# Nanobody edits at a helical face of a Dyella Hpt domain

The target is an Hpt domain-containing protein from Dyella sp., of which the sequence shown may be a single domain. The site is a largely helical surface where leucines lie among charged side chains.

Target sequence: MSPTNVNPASFARSAEVRKIFIRSCEADLRAILHAWEQQDKDDLLKRLHALKGALIVFRAGDAAALCEQFEEDLRKHSLPACEGALLQLDRALRDLIDSYQ

Starting nanobody: DVQLVESGGGLVQPGGSLRLSCAASGRSIALYNMGWFRQAPGKAREFVVAIDRSGKTYDAVSLEGRFTISRDNAKNTVYLQINSLRPEDTAVYYCASRSPSSDGSLDDPKNYAYWGQGTLVTVSS

Folding the sequences together gives this model.
């Protein structure tokens, strides 16, 4: 059965949609970690921007703020100097994923 | 690149204990899943224990919980505590690190990108 006309808050709470969101977060985290290992700053920024948008829609504002901070750090500093921001984001995303069990 | 150097190996008596260290350099290991493997003379390299970046540990069932891994990210170091040592624990022990983007099993050495040179543990009376 396809999703039907639900308001945005009800949409975000649907069990099916939440499962898709969590799997997307898992994939995004893997891709971000891979881009970091490859020292691919452009790919990191692209993926962080997209992930931030999804996190806002699903009301994960704390994780979205960490994406924003990591993006800002990447624009100002070398990749090694941004490891702390990545560690914070990694922890927040793993906690988010685990909370939806 | 992550460079790994094991230390703490040596000669110990059966029933004793030993703590191995794995000092990492080149990069912080905070985002890395880390493992210990061992290779006894004439045998294949085998999985001992692993710790993921969240601190969760995974151990080889056949080793009966005698091997405990821990990490200290501030010191960029991983430890292996070996208790109730037996002669069959005689082996070269290797520290290894796994890419944080890897999604394979932590007990498979093919999933580990960086390896130390090993430290020898000899259990003899």

Numbering is sequential along each chain and follows no antibody scheme. All structures, and all gains, losses and ties described here, are computed rather than measured.

Initially, the binder's CDR1 meets target Glu37, Glu83 and a hydrophobic patch of Leu33, Trp36, Leu86 and Leu87. CDR2 faces target Asp90 and Arg94, while CDR3 lies against Leu33, His34 and Glu37. Each mutant is made from and compared with the reference, meaning the best design up to that point. Edited residues always belong to the binder.

## CDR2 at the charged patch

In silico, Arg53 to Trp in CDR2 should sharply lower affinity for the target. Arginine contacts target Asp90 and Arg94, forming a salt bridge with the aspartate despite the like charge of Arg94 nearby. The mutant cannot be placed reliably, plausibly because the bulky, neutral indole cannot replace that ion pair. The edit is dropped.

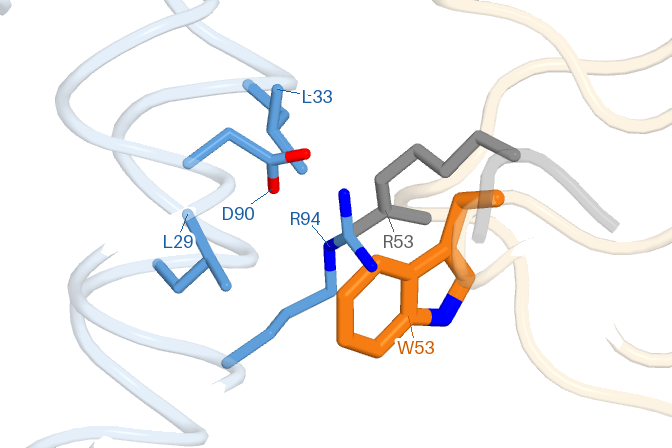
Arg53 to Trp, laid onto the earlier design's pose near Asp90 and Arg94, with the old side chain gray, the new one orange and target residues blue. In every panel, a dashed line is a polar contact in that particular model; the text goes by what most predictions agree on, which may be fewer bonds.

The Ser54 to Tyr mutant, also in CDR2, is predicted to bind better than the reference. Serine only grazes target Arg94, whereas tyrosine lies against Arg94 and Asp90 and hydrogen-bonds to the latter. Its reach and polar tip probably suit this charged surface. Elsewhere, binder Asp103 gains a salt bridge with target Arg30, and the like-charge approach of binder Arg53 to Arg94 disappears. This mutant becomes the reference.

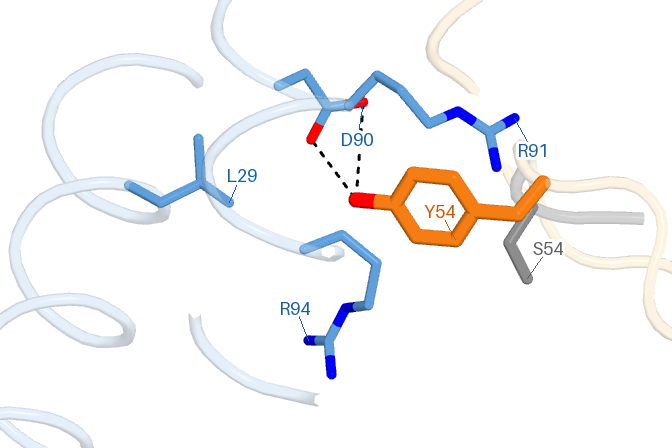
Ser54 to Tyr, with target Asp90, Arg91 and Arg94.

## CDR1 and its CDR2 neighbours

When Leu31 to Ile is introduced in CDR1, predicted affinity holds. In the reference, leucine rests against target Leu86, Leu87 and Asp90, while isoleucine contacts Leu33 instead. Binder Ser101 trades its contact with target Leu33 for a hydrogen bond to Glu37, and binder Asp103 packs less against target Arg30. These exchanges seem to balance, and leucine stays.

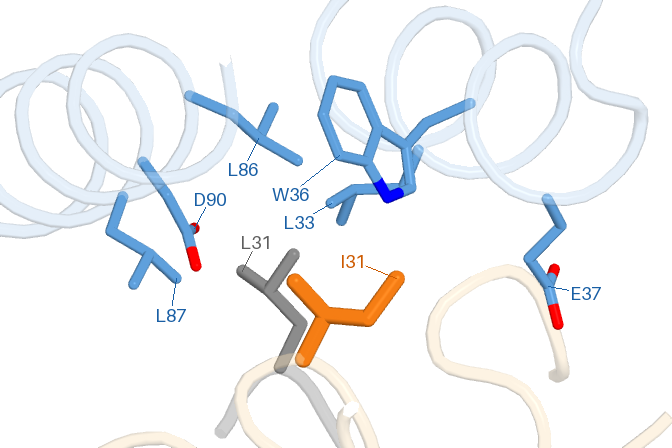
Leu31 to Ile, with target Leu33, Leu86, Leu87 and Asp90.

In this model, Ala30 to Val leaves the binder no better or worse at binding. Alanine touches target Leu87, and valine also reaches Glu83. The larger side chain fits this CDR1 position, but nonpolar contact with an acidic residue may be worth little. Alanine is kept.

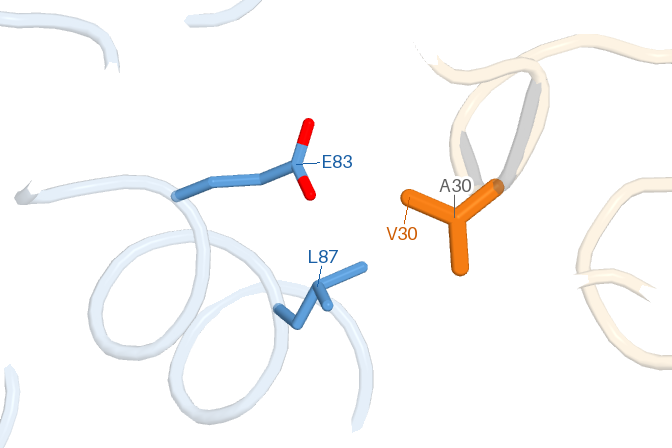
Ala30 to Val, with target Glu83 and Leu87.

By calculation, Tyr54 to Gly should lower affinity. Glycine gives up the hydrogen bond to target Asp90 and the packing against Asp90 and Arg94, leaving only a faint touch on Arg94. Binder Arg53 again sits close to that like charge. The result resembles the serine case and supports a direct role for the tyrosine, which is retained.

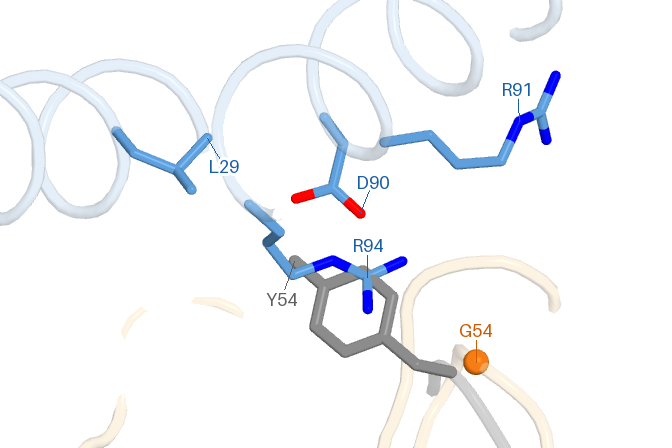
Tyr54 to Gly, with target Asp90, Arg91 and Arg94.

The Leu31 to Ala mutant is a worse predicted binder than the reference. Leucine covers target Leu86, Leu87 and Asp90, but alanine scarcely reaches the two leucines, and neighbouring binder Ala30 loses its contact with Leu87. A methyl group appears too small to cover this patch, so the edit is discarded.

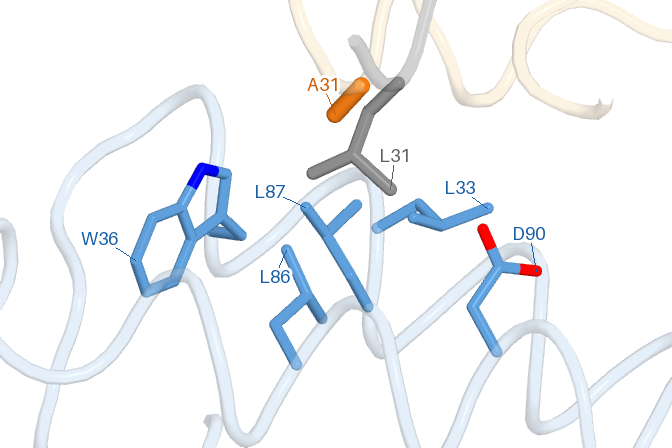
Leu31 to Ala, with target Leu86, Leu87 and Asp90.

When Arg27 to Lys in CDR1 is combined with Arg53 to Thr in CDR2, predicted affinity falls steeply. In the reference, Arg27 hydrogen-bonds to the backbone of target Glu37, and Arg53 pairs with target Asp90. No dependable binding arrangement emerges for the mutant. Threonine cannot form the salt bridge, which is a likely cause, but the effects of the two edits cannot be separated. Both arginines remain.

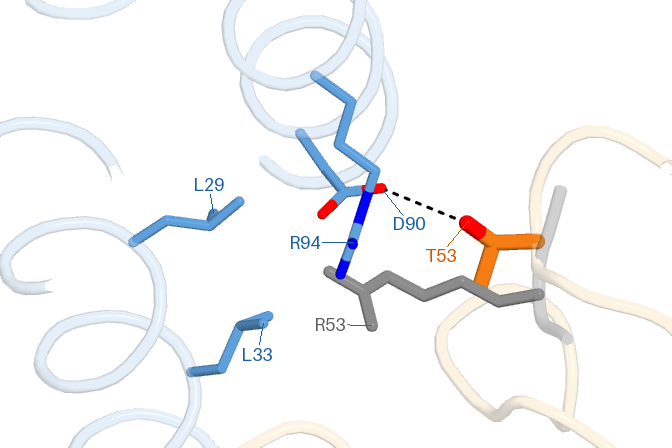
Arg53 to Thr, with target Leu33, Asp90 and Arg94.

## CDR3 and the leucine patch

In this model, Pro100 to Leu in CDR3 appears to improve binding. Both residues contact target Leu33 and Glu37, but leucine adds a hydrogen bond from its backbone to Glu37. Proline has no amide hydrogen to donate, so replacing it may free a polar partner while preserving nonpolar contact. The gain comes despite the loss of the Ser99 hydrogen bond to target Glu37, the Ser101 contact with target Leu33 and the Asp103 salt bridge to target Arg30. Leu100 is carried forward.

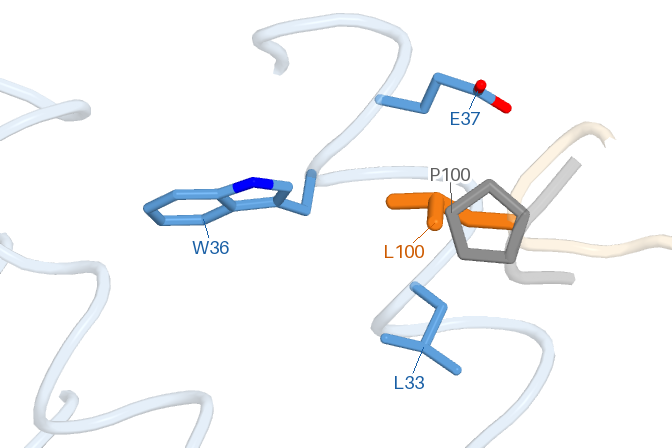
Pro100 to Leu, with target Leu33, Trp36 and Glu37.

In silico, Leu31 to Tyr should greatly reduce affinity. Leucine sits against target Leu86, Leu87 and Asp90, whereas the tyrosine mutant yields no trustworthy complex and is set aside. Taken with the alanine and isoleucine mutants, this suggests a space suited to a medium aliphatic side chain, where a large ring with a hydroxyl fits poorly.

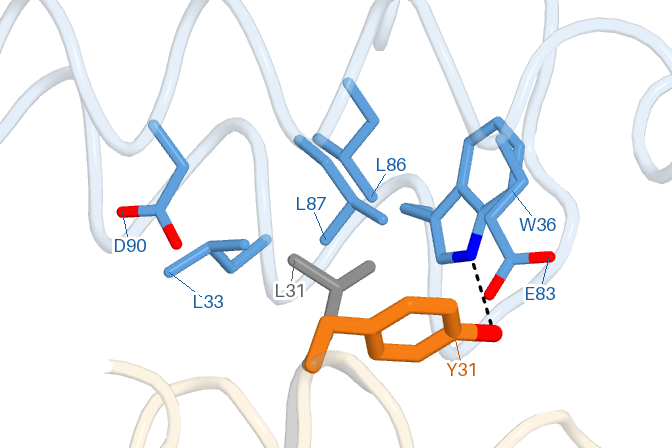
Leu31 to Tyr, with target Leu33, Trp36, Leu86, Leu87 and Asp90.

The Asp108 to Glu mutant in CDR3 is expected to bind about as well as the reference. Neither residue makes a lasting contact with the target, and the charge is conserved. The salt bridge between binder Asp103 and target Arg30 returns without evident benefit. The reference is unchanged.

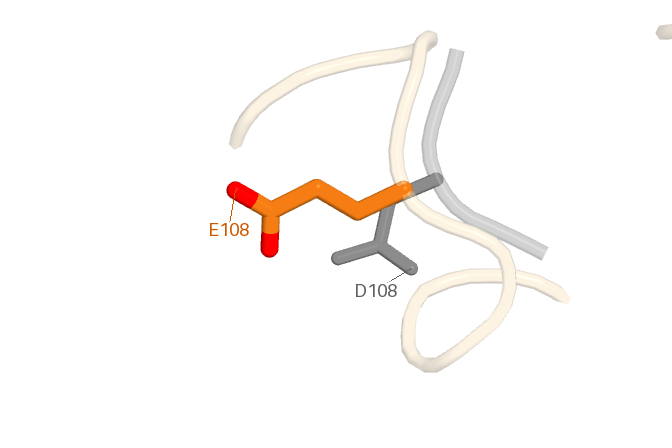
Asp108 to Glu, with no target residue near enough to be drawn.

When Ser101 to Gly and Lys110 to Glu enter CDR3 together, predicted affinity rises. Serine rests against target His34, while glycine only skims Arg30, Leu33 and His34. Position 110 has no persistent target contact with either side chain. The contacts do not explain the gain. Greater backbone freedom or the charge reversal could contribute, but neither edit can be credited alone. Both join the reference.

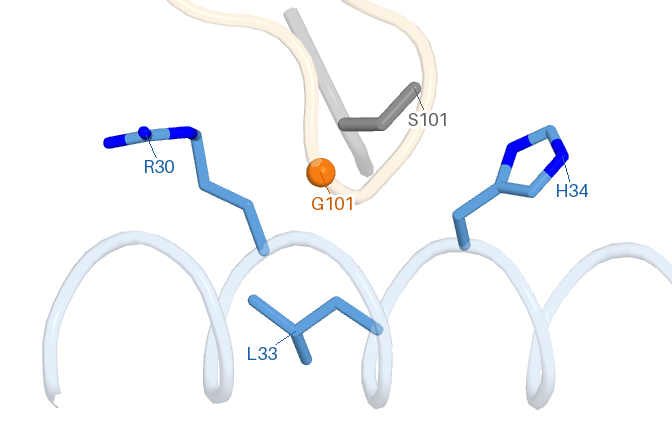
Ser101 to Gly, with target Arg30, Leu33 and His34.

## Polar positions across the three loops

In this model, Tyr54 to Leu in CDR2 together with Tyr114 to Leu in CDR3 leaves the binder far worse at binding. Leu54 contacts target Arg91 and Arg94 but lacks the hydrogen bond to Asp90. Tyr114 hydrogen-bonds to target Glu37 in the reference, while Leu114 makes no stable contact. Binder Arg27 exchanges its packing and hydrogen bond at Glu37 for a salt bridge, and binder Ala30 leaves target Leu87. Removing the hydroxyls from these acidic partners probably matters, although each edit's share is unknown. Both tyrosines are kept.

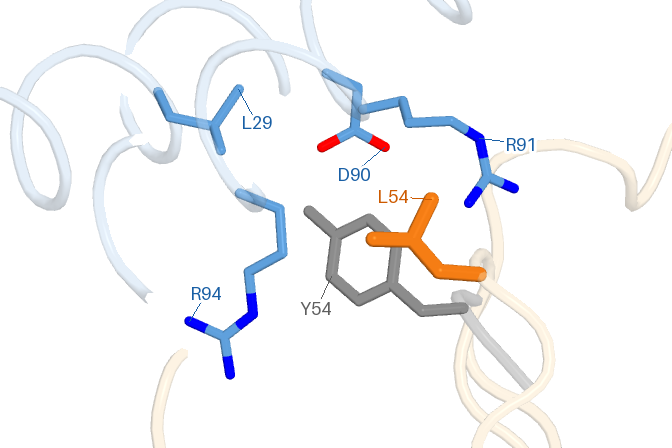
Tyr54 to Leu, with target Asp90, Arg91 and Arg94.

In silico, Asp108 to Glu, now made in the reference carrying Gly101 and Glu110, should not appreciably alter affinity. Both acidic side chains again lack a consistent target contact, so the extra methylene presumably has little to act on. Aspartate stays.

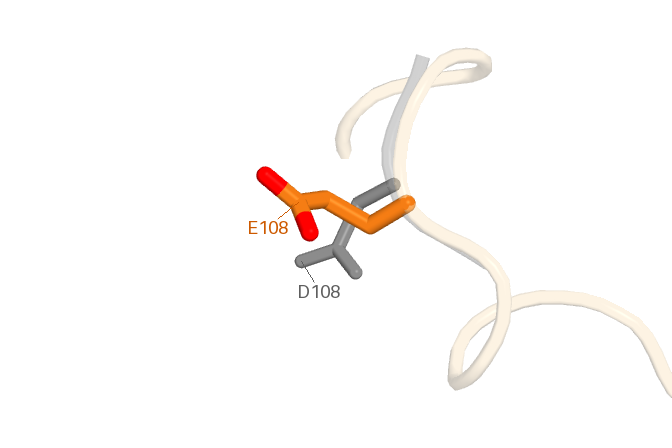
Asp108 to Glu in the Gly101 and Glu110 background, with no target residue within drawing range.

The Ser28 to Glu mutant in CDR1 is predicted to bind less well than the reference. Serine hydrogen-bonds to target Glu83, while glutamate makes only marginal contact with it, and binder Ala30 loses target Leu87. Replacing a hydrogen-bond donor with a like charge probably disfavors close approach at this edge. Serine is retained.

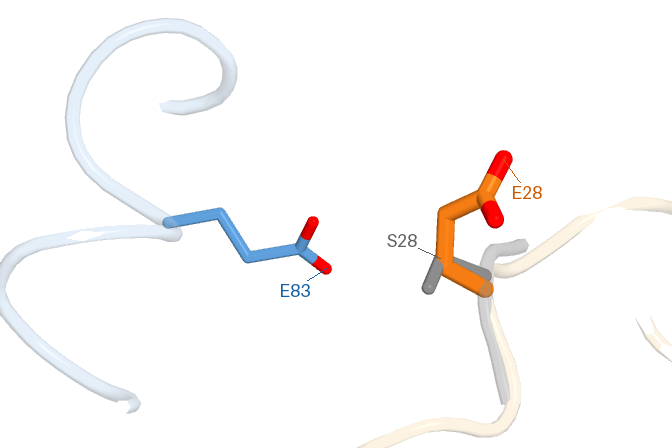
Ser28 to Glu, with target Glu83.

When Arg53 to Lys is put into the binder, predicted affinity falls. Lysine preserves both the packing and the salt bridge with target Asp90, although binder Tyr32 in CDR1 no longer rests against target Glu37. The contacts at position 53 do not account for the decline. Arginine's broad, flat guanidinium may hold the interface in a way that positive charge alone cannot, and it remains in place.

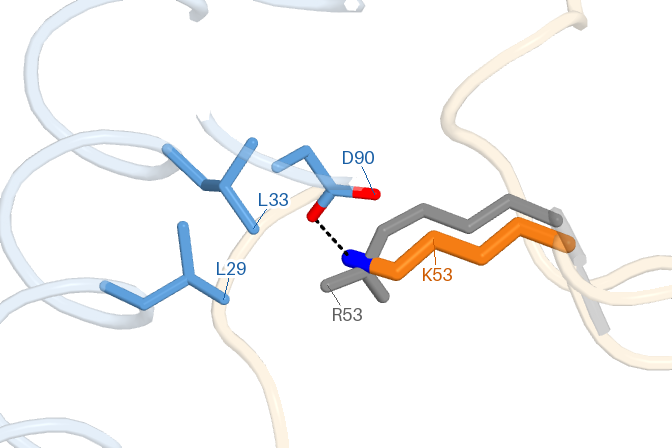
Arg53 to Lys, with target Leu29, Leu33 and Asp90.

In this model, Ser99 to Asp with Leu100 to Lys in CDR3 appears to weaken binding severely. In the reference, Ser99 lies at the fringe of target Glu37, and Leu100 contacts Leu33 and Glu37, with a backbone hydrogen bond to the latter. The mutant has no credible modelled position on the target. Aspartate may repel Glu37, and lysine may be a poor partner for Leu33, but either edit or both could be responsible. Neither is adopted.

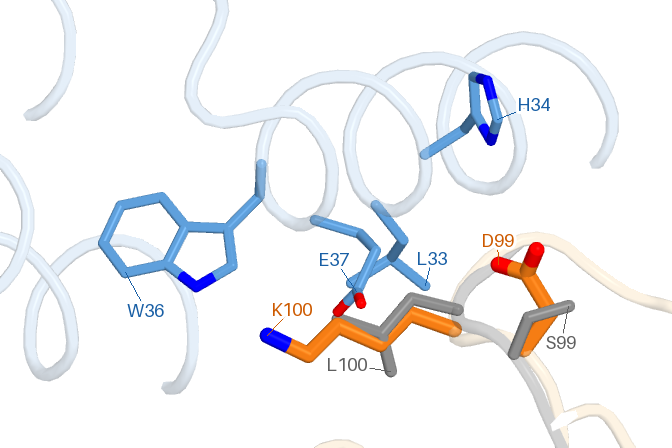
Ser99 to Asp and Leu100 to Lys, with target Leu33, His34, Trp36 and Glu37.

## The resulting interface

The best design overall carries Ser54 to Tyr, Pro100 to Leu, Ser101 to Gly and Lys110 to Glu. It is predicted to bind far better than the starting nanobody, and its interface is modelled with confidence.

Final nanobody: DVQLVESGGGLVQPGGSLRLSCAASGRSIALYNMGWFRQAPGKAREFVVAIDRYGKTYDAVSLEGRFTISRDNAKNTVYLQINSLRPEDTAVYYCASRSLGSDGSLDDPENYAYWGQGTLVTVSS

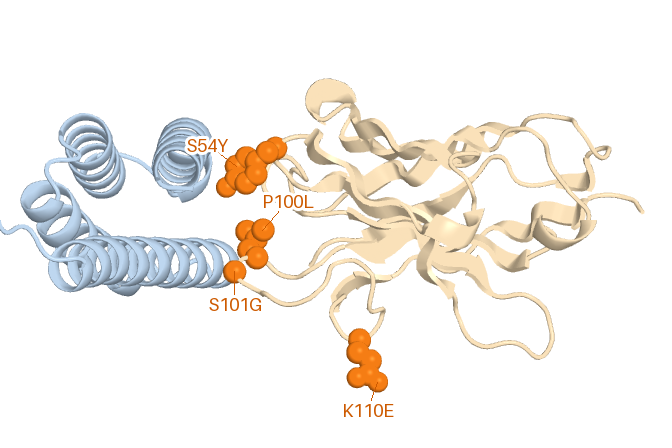
The whole final complex, with the target pale blue, the binder pale orange and side chains that differ from the start as orange spheres.

At target Asp90 and Arg94, the predictions favor binder Arg53 for the salt bridge and Tyr54 for packing and hydrogen bonding. Over target Leu33, Leu86 and Leu87, they favor leucine or isoleucine at binder position 31, with alanine or valine at 30. Target Glu83 suits a small hydrogen-bond donor such as binder Ser28.

Around target Glu37, the favored design places hydrogen bonds from binder Arg27, Tyr32, Tyr114 and the backbone of Leu100, with the leucine also covering target Leu33. Gly101 and Glu110 are supported only as a pair, and position 108 accepts either acidic residue.

The predictions argue against tryptophan or even lysine at 53, very small residues at 54, alanine or tyrosine at 31, and glutamate at 28. They also disfavor the combinations Lys27 with Thr53, Leu54 with Leu114, and Asp99 with Lys100. Overall, they favor closely sized aliphatic side chains on the target's leucines and well-placed hydrogen-bond donors on its acidic residues.